Researcher: Which surface of the target, a phage-related protein from Bacillales, does this nanobody cover?

Target: MKNQLIPYQKRDGTCPVDEFIDSLNQKDSAKVLRAMLILEELGLRAGAPLVKHLQDGIFELRVKQSSNIQRIMLFHWFQGNLILLHGFTKKTQKTPSSELERAKRYRADFLIRYAKEQIQDYLVEITERRGTNHE

Starting nanobody: QVQLQESGGGLVQAGGSLRLSCAASGRTNRILAYGWYRQAPGKEREFVATIVVDEKTEYADSVKGRFTISRDNAKNTVYLQMNSLKPEDTAVYYCAARKYSGDLSAGRDEENYDYWGQGTQVTVSS

The two are predicted to dock like this:
Amino acid sequence: MKNQLIPYQKRDGTCPVDEFIDSLNQKDSAKVLRAMLILEELGLRAGAPLVKHLQDGIFELRVKQSSNIQRIMLFHWFQGNLILLHGFTKKTQKTPSSELERAKRYRADFLIRYAKEQIQDYLVEITERRGTNHE
Amino acid sequence: QVQLQESGGGLVQAGGSLRLSCAASGRTNRILAYGWYRQAPGKEREFVATIVVDEKTEYADSVKGRFTISRDNAKNTVYLQMNSLKPEDTAVYYCAARKYSGDLSAGRDEENYDYWGQGTQVTVSS
């Protein structure tokens, strides 16, 4: 089964993972993309140190760079489709509870809006909006 | 909103070397891959080399062992080191970039590249 990393898009059209990546310097953004590429190849079975289960099916993709530690929150939807919810830079050793709660809110929003049968419509929607936003 | 500017082209004798640079600017944070393509007069544009953010590289058979693609993520710049140049390497060389859009696969097909530079002329004399 091929894994696929799919960014979550809020109702207003913004993509928290895209905004996070765009906020980083070039070195850190490249490492985040590299970690995503490895996760897509290996899936959640990669385990530590790349990906860690936090709670309730929320996972943390871990991107290590010097003094900055980038994280992306995600969950497994179905059949290897991993929904990337949001990212943040970890400034302490402990994942802030606020970041975990944000991930849960985004997951709830995504699951209310989309049934599994709608995956192709969603992929078309996010591709068109992301392309338009970058023109 | 990514701009690519090639530099480093010029005239060189067969057997010589050139290093091409491609400076990327604008919203570059989600660039998944860079590539080099070339087009000789009267021919279709052809693949030369690609580099992905995980530093995996791929080369056209005609340049393997002679050309090396590399990138400096801190400078947002891609390089093509061209050694042992031949007259058949004469072409306009284009830098191209692909953004992440929910598909992390990298490939040779130029239709997968979203942004293109203006090109830089490389002329190899015999």
């Amino acid at each position: 089964m091929k894994n696929q990393l799919i960014p979550y898009q809020k109702r207003d059209g913004t993509c928290p993972v895209d905004e996070f990546i765009d906020s980083l310097n070039q070195k850190d953004s490249a490492k985040v993309l590299r970690a995503m590429l490895i996760l897509e190849e290996l899936g959640l079975r990669a385990g530590a140190p790349l990906v860690k289960h936090l709670q309730d099916g929320i996972f943390e993709l871990r991107v290590k760079q010097s003094s900055n530690i980038q994280r992306i929150m995600l969950f497994h939807w179905f059949q290897g489709n991993l929904i990337l919810l949001h990212g943040f830079t970890k400034k302490t050793q402990k994942t802030p509870s606020s970041e975990l709660e944000r991930a849960k809110r985004y997951r709830a929003d995504f699951l209310i809006r989309y049934a599994k049968e709608q995956i192709q419509d969603y992929l078309v929607e996010i591709t068109e909006r992301r392309g338009t936003n970058h023109e | 909103q990514v701009q690519l500017q090639e530099s480093g082209g010029g005239l060189v004798q067969a057997g010589g070397s050139l290093r091409l640079s491609c400076a990327a600017s604008g919203r570059t944070n989600r660039i998944l891959a860079y590539g080099w393509y070339r087009q000789a007069p009267g021919k279709e544009r052809e693949f030369v080399a690609t580099i992905v953010v995980d530093e995996k590289t791929e080369y056209a058979d005609s340049v393997k062992g002679r050309f090396t693609i590399s990138r400096d993520n801190a400078k947002n710049t891609v390089y093509l080191q061209m050694n042992s140049l031949k007259p058949e390497d004469t072409a306009v060389y284009y830098c191209a970039a692909r953004k992440y859009s929910g598909d992390l696969s990298a490939g040779r097909d130029e239709e997968n590249y979203d942004y293109w530079g203006q090109g830089t002329q490389v002329t190899v004399s015999s």

Modeller: A mostly helical face, where hydrophobic side chains lie among acidic and basic ones, along with an adjoining strand region. All structures and binding outcomes here are computed predictions, not assay results. Numbering runs sequentially along each chain, without an antibody scheme.

Researcher: The binder's Thr28, in CDR1, hydrogen-bonds to target Gln26. What is the expected outcome of T28V?

Modeller: Probably unchanged binding. Valine only grazes Gln26, so that bond seems dispensable. The starting design remains the current lead.

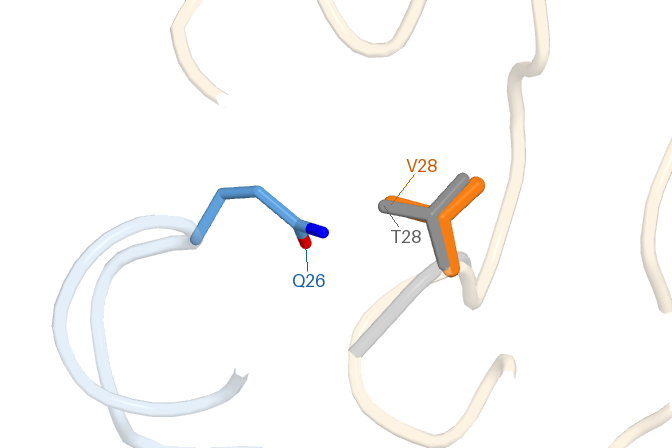
T28V beside target Gln26, with the old side chain gray, the new one orange and the target blue. Dashes in these pictures mark polar contacts in a single prediction; the text goes by what most predictions agree on, which may be fewer bonds.

Researcher: The binder's Arg30 forms salt bridges with target Asp18 and Asp22, while Val53 in CDR2 touches target Leu33. Assume R30H+V53W is introduced. Is binding predicted to drop?

Modeller: No, it should stay level, so neither edit is kept. The pose shifts, with His30 hydrogen-bonding to Asp22 and Trp53 meeting target Ala30 and Arg34. Gains may offset hydrogen bonds lost elsewhere in CDR1.

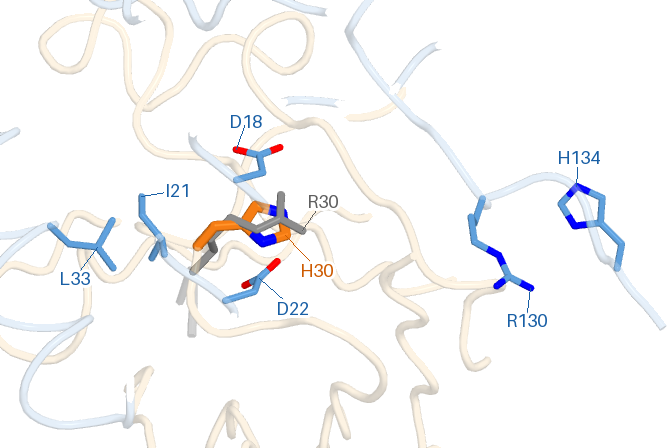
R30H with target Asp18, Ile21 and Asp22.

Researcher: Lys56 in CDR2 pairs with target Glu41. Which way does binding move with K56Y?

Modeller: Neither way, by prediction, and the current lead stands. Tyrosine finds no lasting contact, suggesting that the salt bridge contributes little.

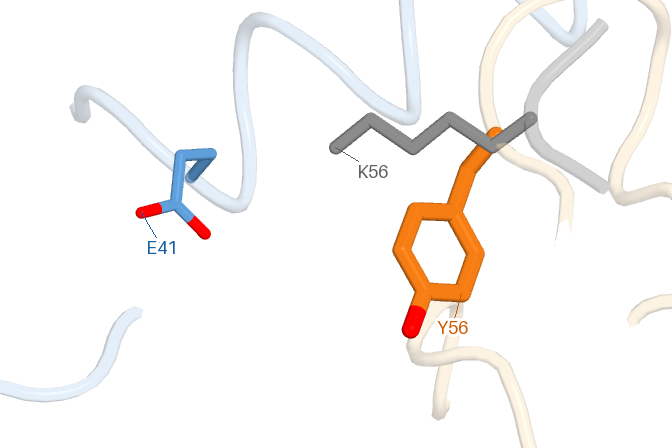
K56Y with target Glu41.

Researcher: The binder's Asn29 hydrogen-bonds to the target backbone at Ile21, Asp22 and Leu24, while Gly102 in CDR3 skims target Gln4. Does N29W+G102M bind more tightly than the current lead?

Modeller: No, predicted binding is far weaker, and the pair is dropped. No reliable pose emerges. Tryptophan probably cannot reproduce the small amide's backbone bonds, though methionine may share the blame.

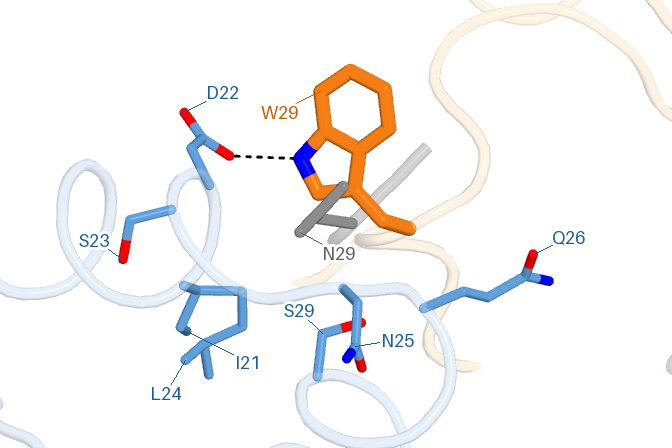
N29W with target residues Ile21 through Gln26 and Ser29.

Researcher: In CDR3, Lys99 brushes target His134, and Tyr100 rests against target Leu33, Met36 and Arg130 while bonding to the Leu5 backbone. Would K99Y+Y100H leave binding unaffected?

Modeller: Essentially yes, as modelled, so it is set aside. Tyr99 grazes Arg130 and His100 has no stable contact. A new salt bridge from binder Arg27 to target Asp22 may compensate.

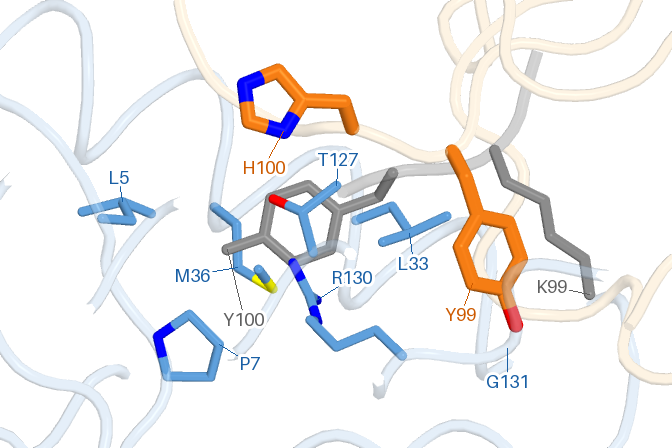
K99Y+Y100H with target Leu5, Leu33, Met36 and Arg130.

Researcher: What is expected of N29D+S105Y, which replaces that backbone-binding asparagine and a CDR3 serine lightly touching target Lys2 and Glu40?

Modeller: Probably greatly diminished binding, with no dependable pose, so the current lead stays. Aspartate lacks the amide's hydrogen-bond donor and would bring negative charge near target Asp22. That is a plausible cause, although the edits aren't separated.

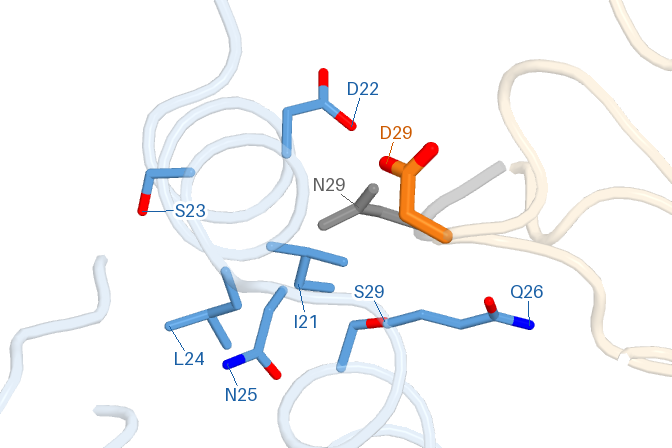
N29D with target Ile21, Asp22, Leu24 and Gln26.

Researcher: Suppose N29Y+Y100I replaces both that asparagine and the tyrosine lying against target Leu33 and Met36. Is binding predicted to drop?

Modeller: Yes, sharply, again without a trustworthy pose, and the pair is discarded. Each Asn29 replacement comes with another edit, but their shared outcome points to the asparagine as an anchor.

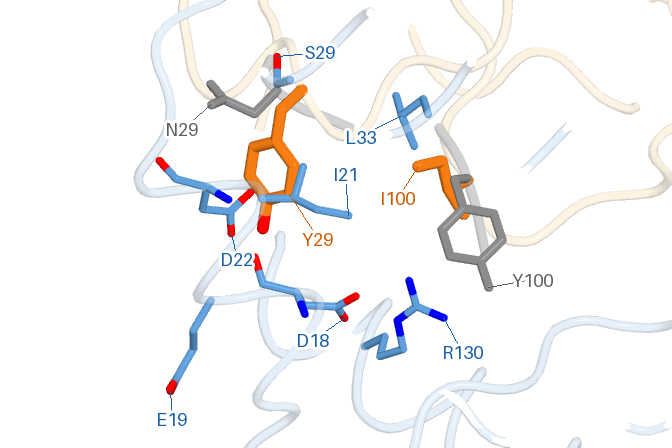
N29Y+Y100I laid onto the earlier design's pose, with target Ile21, Asp22, Leu33 and Arg130.

Researcher: Asp54 in CDR2 lies against target Arg34 and Leu37. In which direction does D54N move binding?

Modeller: Upward: predicted binding improves, making this the current lead. Asparagine keeps the same neighbours, while binder Tyr100 gains contact with target Pro7 and Leu84. The local contacts don't explain the improvement.

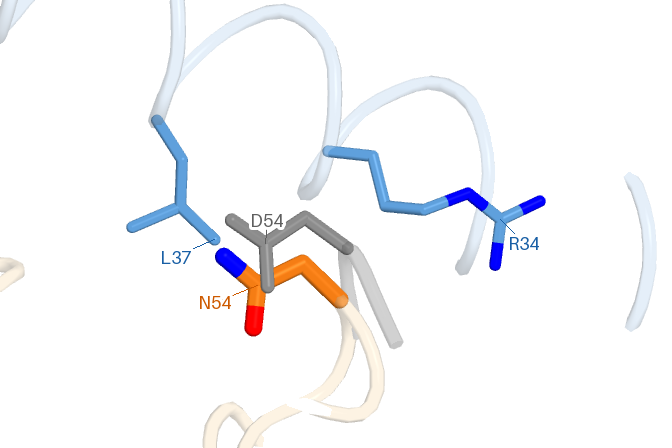
D54N with target Arg34 and Leu37.

Researcher: Binder Tyr100 now touches target Pro7, Leu33, Met36 and Leu84. Does Y100W bind more tightly than the current lead?

Modeller: Yes, it is predicted to, and the edit carries forward. Tryptophan reaches target Leu5, Val17 and Ile21 as well as Pro7, Met36 and Leu84, and its backbone bonds to target Arg130. The larger ring probably fills this hydrophobic pocket better.

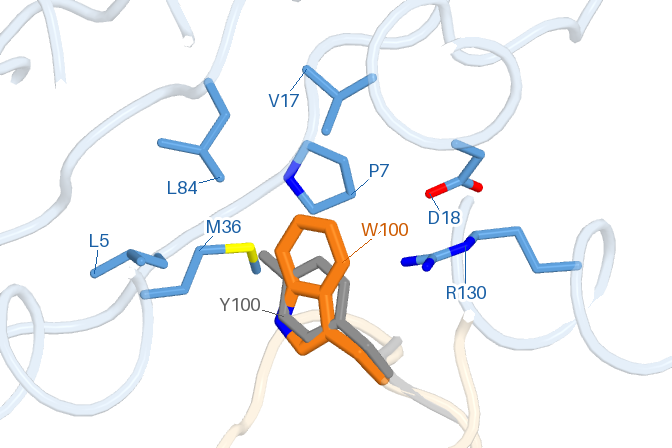
Y100W with target Leu5, Pro7, Val17, Met36 and Leu84.

Researcher: Leu32 in CDR1 contacts target Leu37, and Ser101 in CDR3 grazes target Ile126, Thr127 and Arg130. Is it true that L32D+S101Y leaves binding unaffected?

Modeller: No, computed binding falls steeply, so neither is kept. Asp32 loses Leu37, and although Tyr101 leans on Arg130, binder Gly102 loses a backbone bond to target Gln4. Putting a charge beside a hydrophobic patch is a likely cost, but the tyrosine could also disturb CDR3.

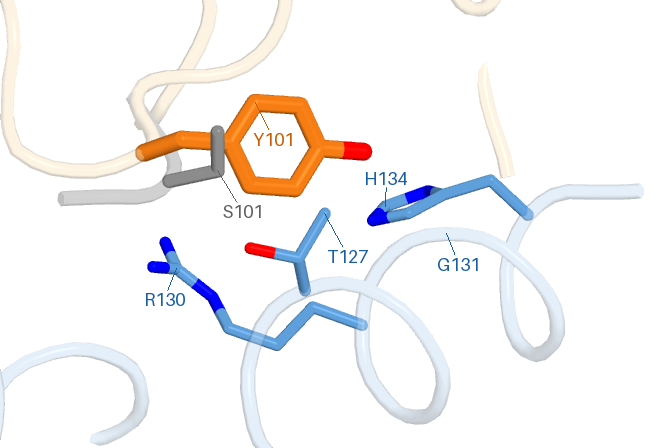
S101Y with target Thr127, Arg130, Gly131 and His134.

Researcher: Asp103 in CDR3 sits near the like charge of target Glu40. What is the expected outcome of D103P?

Modeller: Probably no change, and the current lead holds. Proline meets target Gln4, Ile6 and Leu123, but the bond from binder Gly102 to Gln4 disappears, perhaps cancelling the benefit.

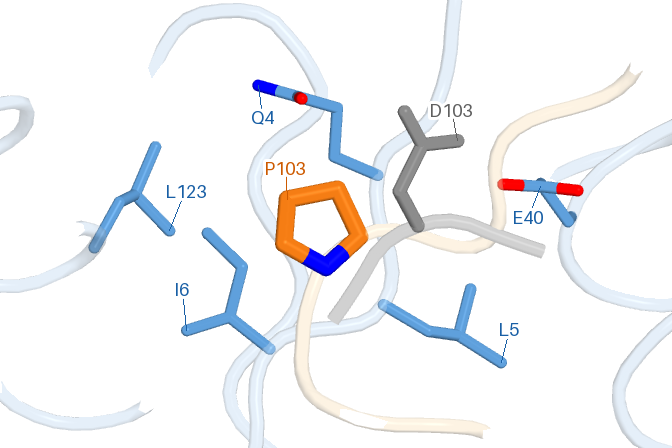
D103P with target Gln4, Ile6, Glu40 and Leu123.

Researcher: Binder Val53 touches target Ala30, Leu33 and Arg34, and Gly102 has that bond to Gln4. With V53E+G102P, is binding predicted to drop?

Modeller: No, it is predicted to rise, and this becomes the current lead. Glu53 forms a salt bridge with Arg34, while Pro102 nestles against target Gln4, Ile6 and Leu123 and may stiffen the loop. This step cannot divide the credit.

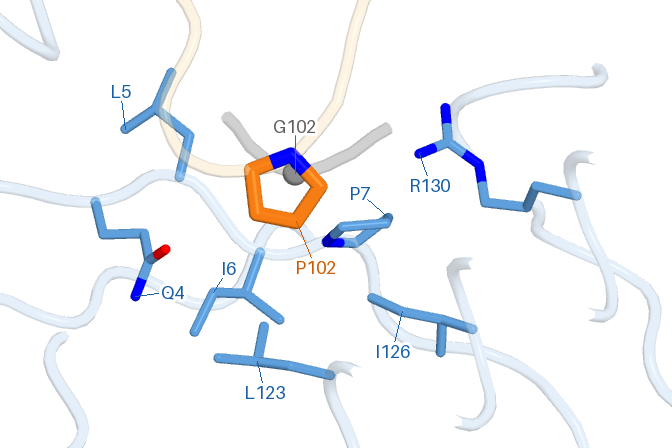
G102P with target Gln4, Ile6 and Leu123.

Researcher: Binder Arg30 pairs with target Asp18 and Asp22, and binder Glu53 with target Arg34. Which way does R30E+E53S take binding?

Modeller: Far downward in the prediction, so it is dropped. Glu30 faces both aspartates, probably repelling them, and Ser53 hardly reaches Arg34. Either loss could contribute.

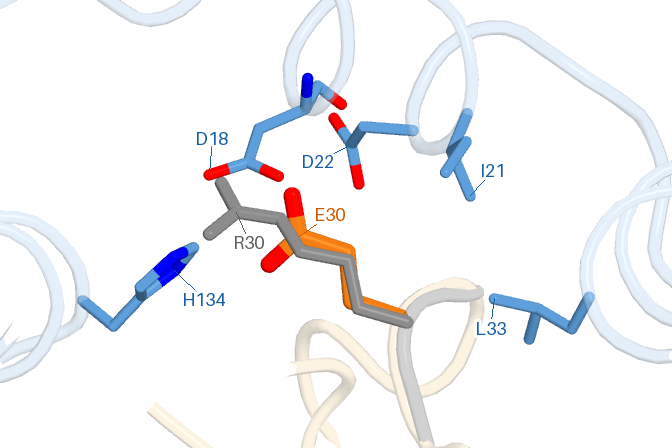
R30E with target Asp18, Ile21 and Asp22.

Researcher: R30L+E53V replaces the same salt-bridging residues. Does it bind more tightly than the current lead?

Modeller: Yes, modelled binding is tighter, and both edits are kept. Leu30 lies against target Asp18, Ile21 and Asp22, without arginine's like charge near target Arg130. The restored Val53 contacts target Ala30, Leu33 and Arg34, with a backbone bond to the last. Nonpolar contact may serve better than these salt bridges, though neither edit is isolated.

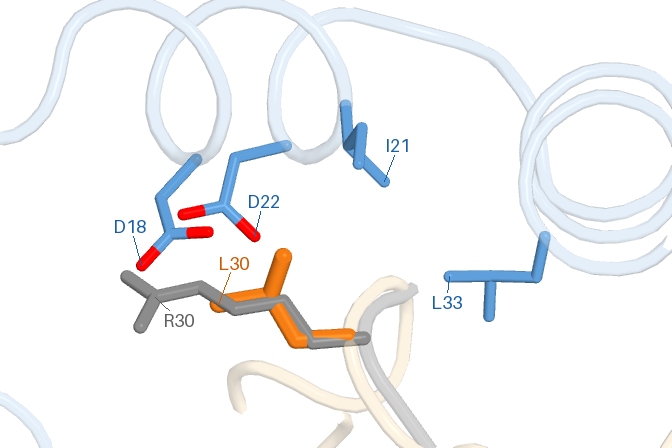
R30L with target Asp18, Ile21, Asp22 and Leu33.

Researcher: Arg27 in CDR1 forms salt bridges with target Glu19 and Asp22, while Tyr115 in CDR3 has no persistent contact. Would R27N+Y115R leave binding unaffected?

Modeller: Yes, essentially, by prediction, so the current lead stays. Asn27 hydrogen-bonds to Asp22, perhaps an adequate substitute, and Arg115 finds no steady partner.

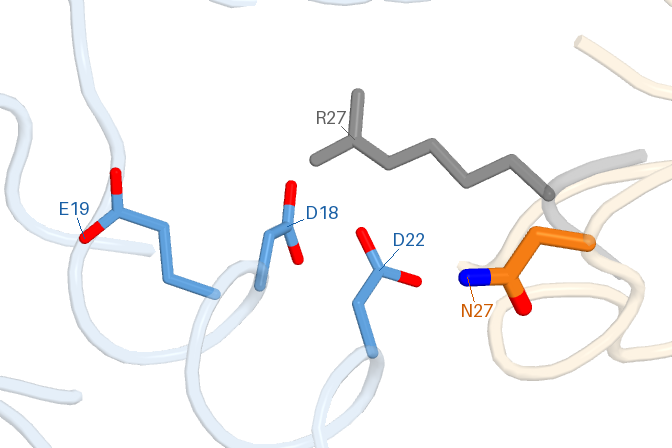
R27N with target Asp18, Glu19 and Asp22.

Researcher: Which design ranks best overall?

Modeller: The one carrying R30L+D54N+Y100W+G102P, predicted to bind far better than the start, with a confidently modelled interface.

Its sequence: QVQLQESGGGLVQAGGSLRLSCAASGRTNLILAYGWYRQAPGKEREFVATIVVNEKTEYADSVKGRFTISRDNAKNTVYLQMNSLKPEDTAVYYCAARKWSPDLSAGRDEENYDYWGQGTQVTVSS

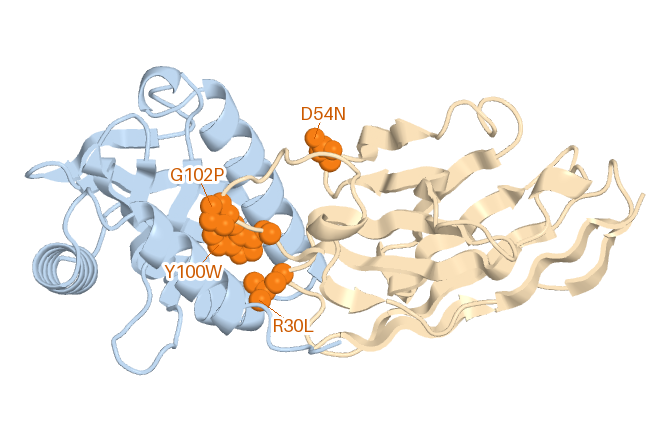
The final complex, with the target pale blue, the binder pale orange and side chains that differ from the start as orange spheres.

Researcher: What does this target want from a binder?

Modeller: In CDR1, the predictions favor Asn29, whose small amide bonds to the target backbone, with Leu30 against target Ile21 and Leu32 against target Leu37. In CDR2, they favor compact Val53 and neutral Asn54 around target Arg34, although glutamate at 53 also appears in an improved design.

In CDR3, they favor a large aromatic, Trp100, in the pocket lined by target Leu5, Pro7, Met36 and Leu84. Binder Pro102 covers target Ile6 and Leu123, while binder Leu104 and Ser105 meet target Glu40. Of the retained edits, only D54N and Y100W show their predicted benefit alone.

The predictions argue against replacing binder Asn29 or placing acids at binder positions 30 and 32, though those warnings all come from paired edits. Overall, they favor backbone hydrogen bonds and hydrophobic fit over preserving every salt bridge.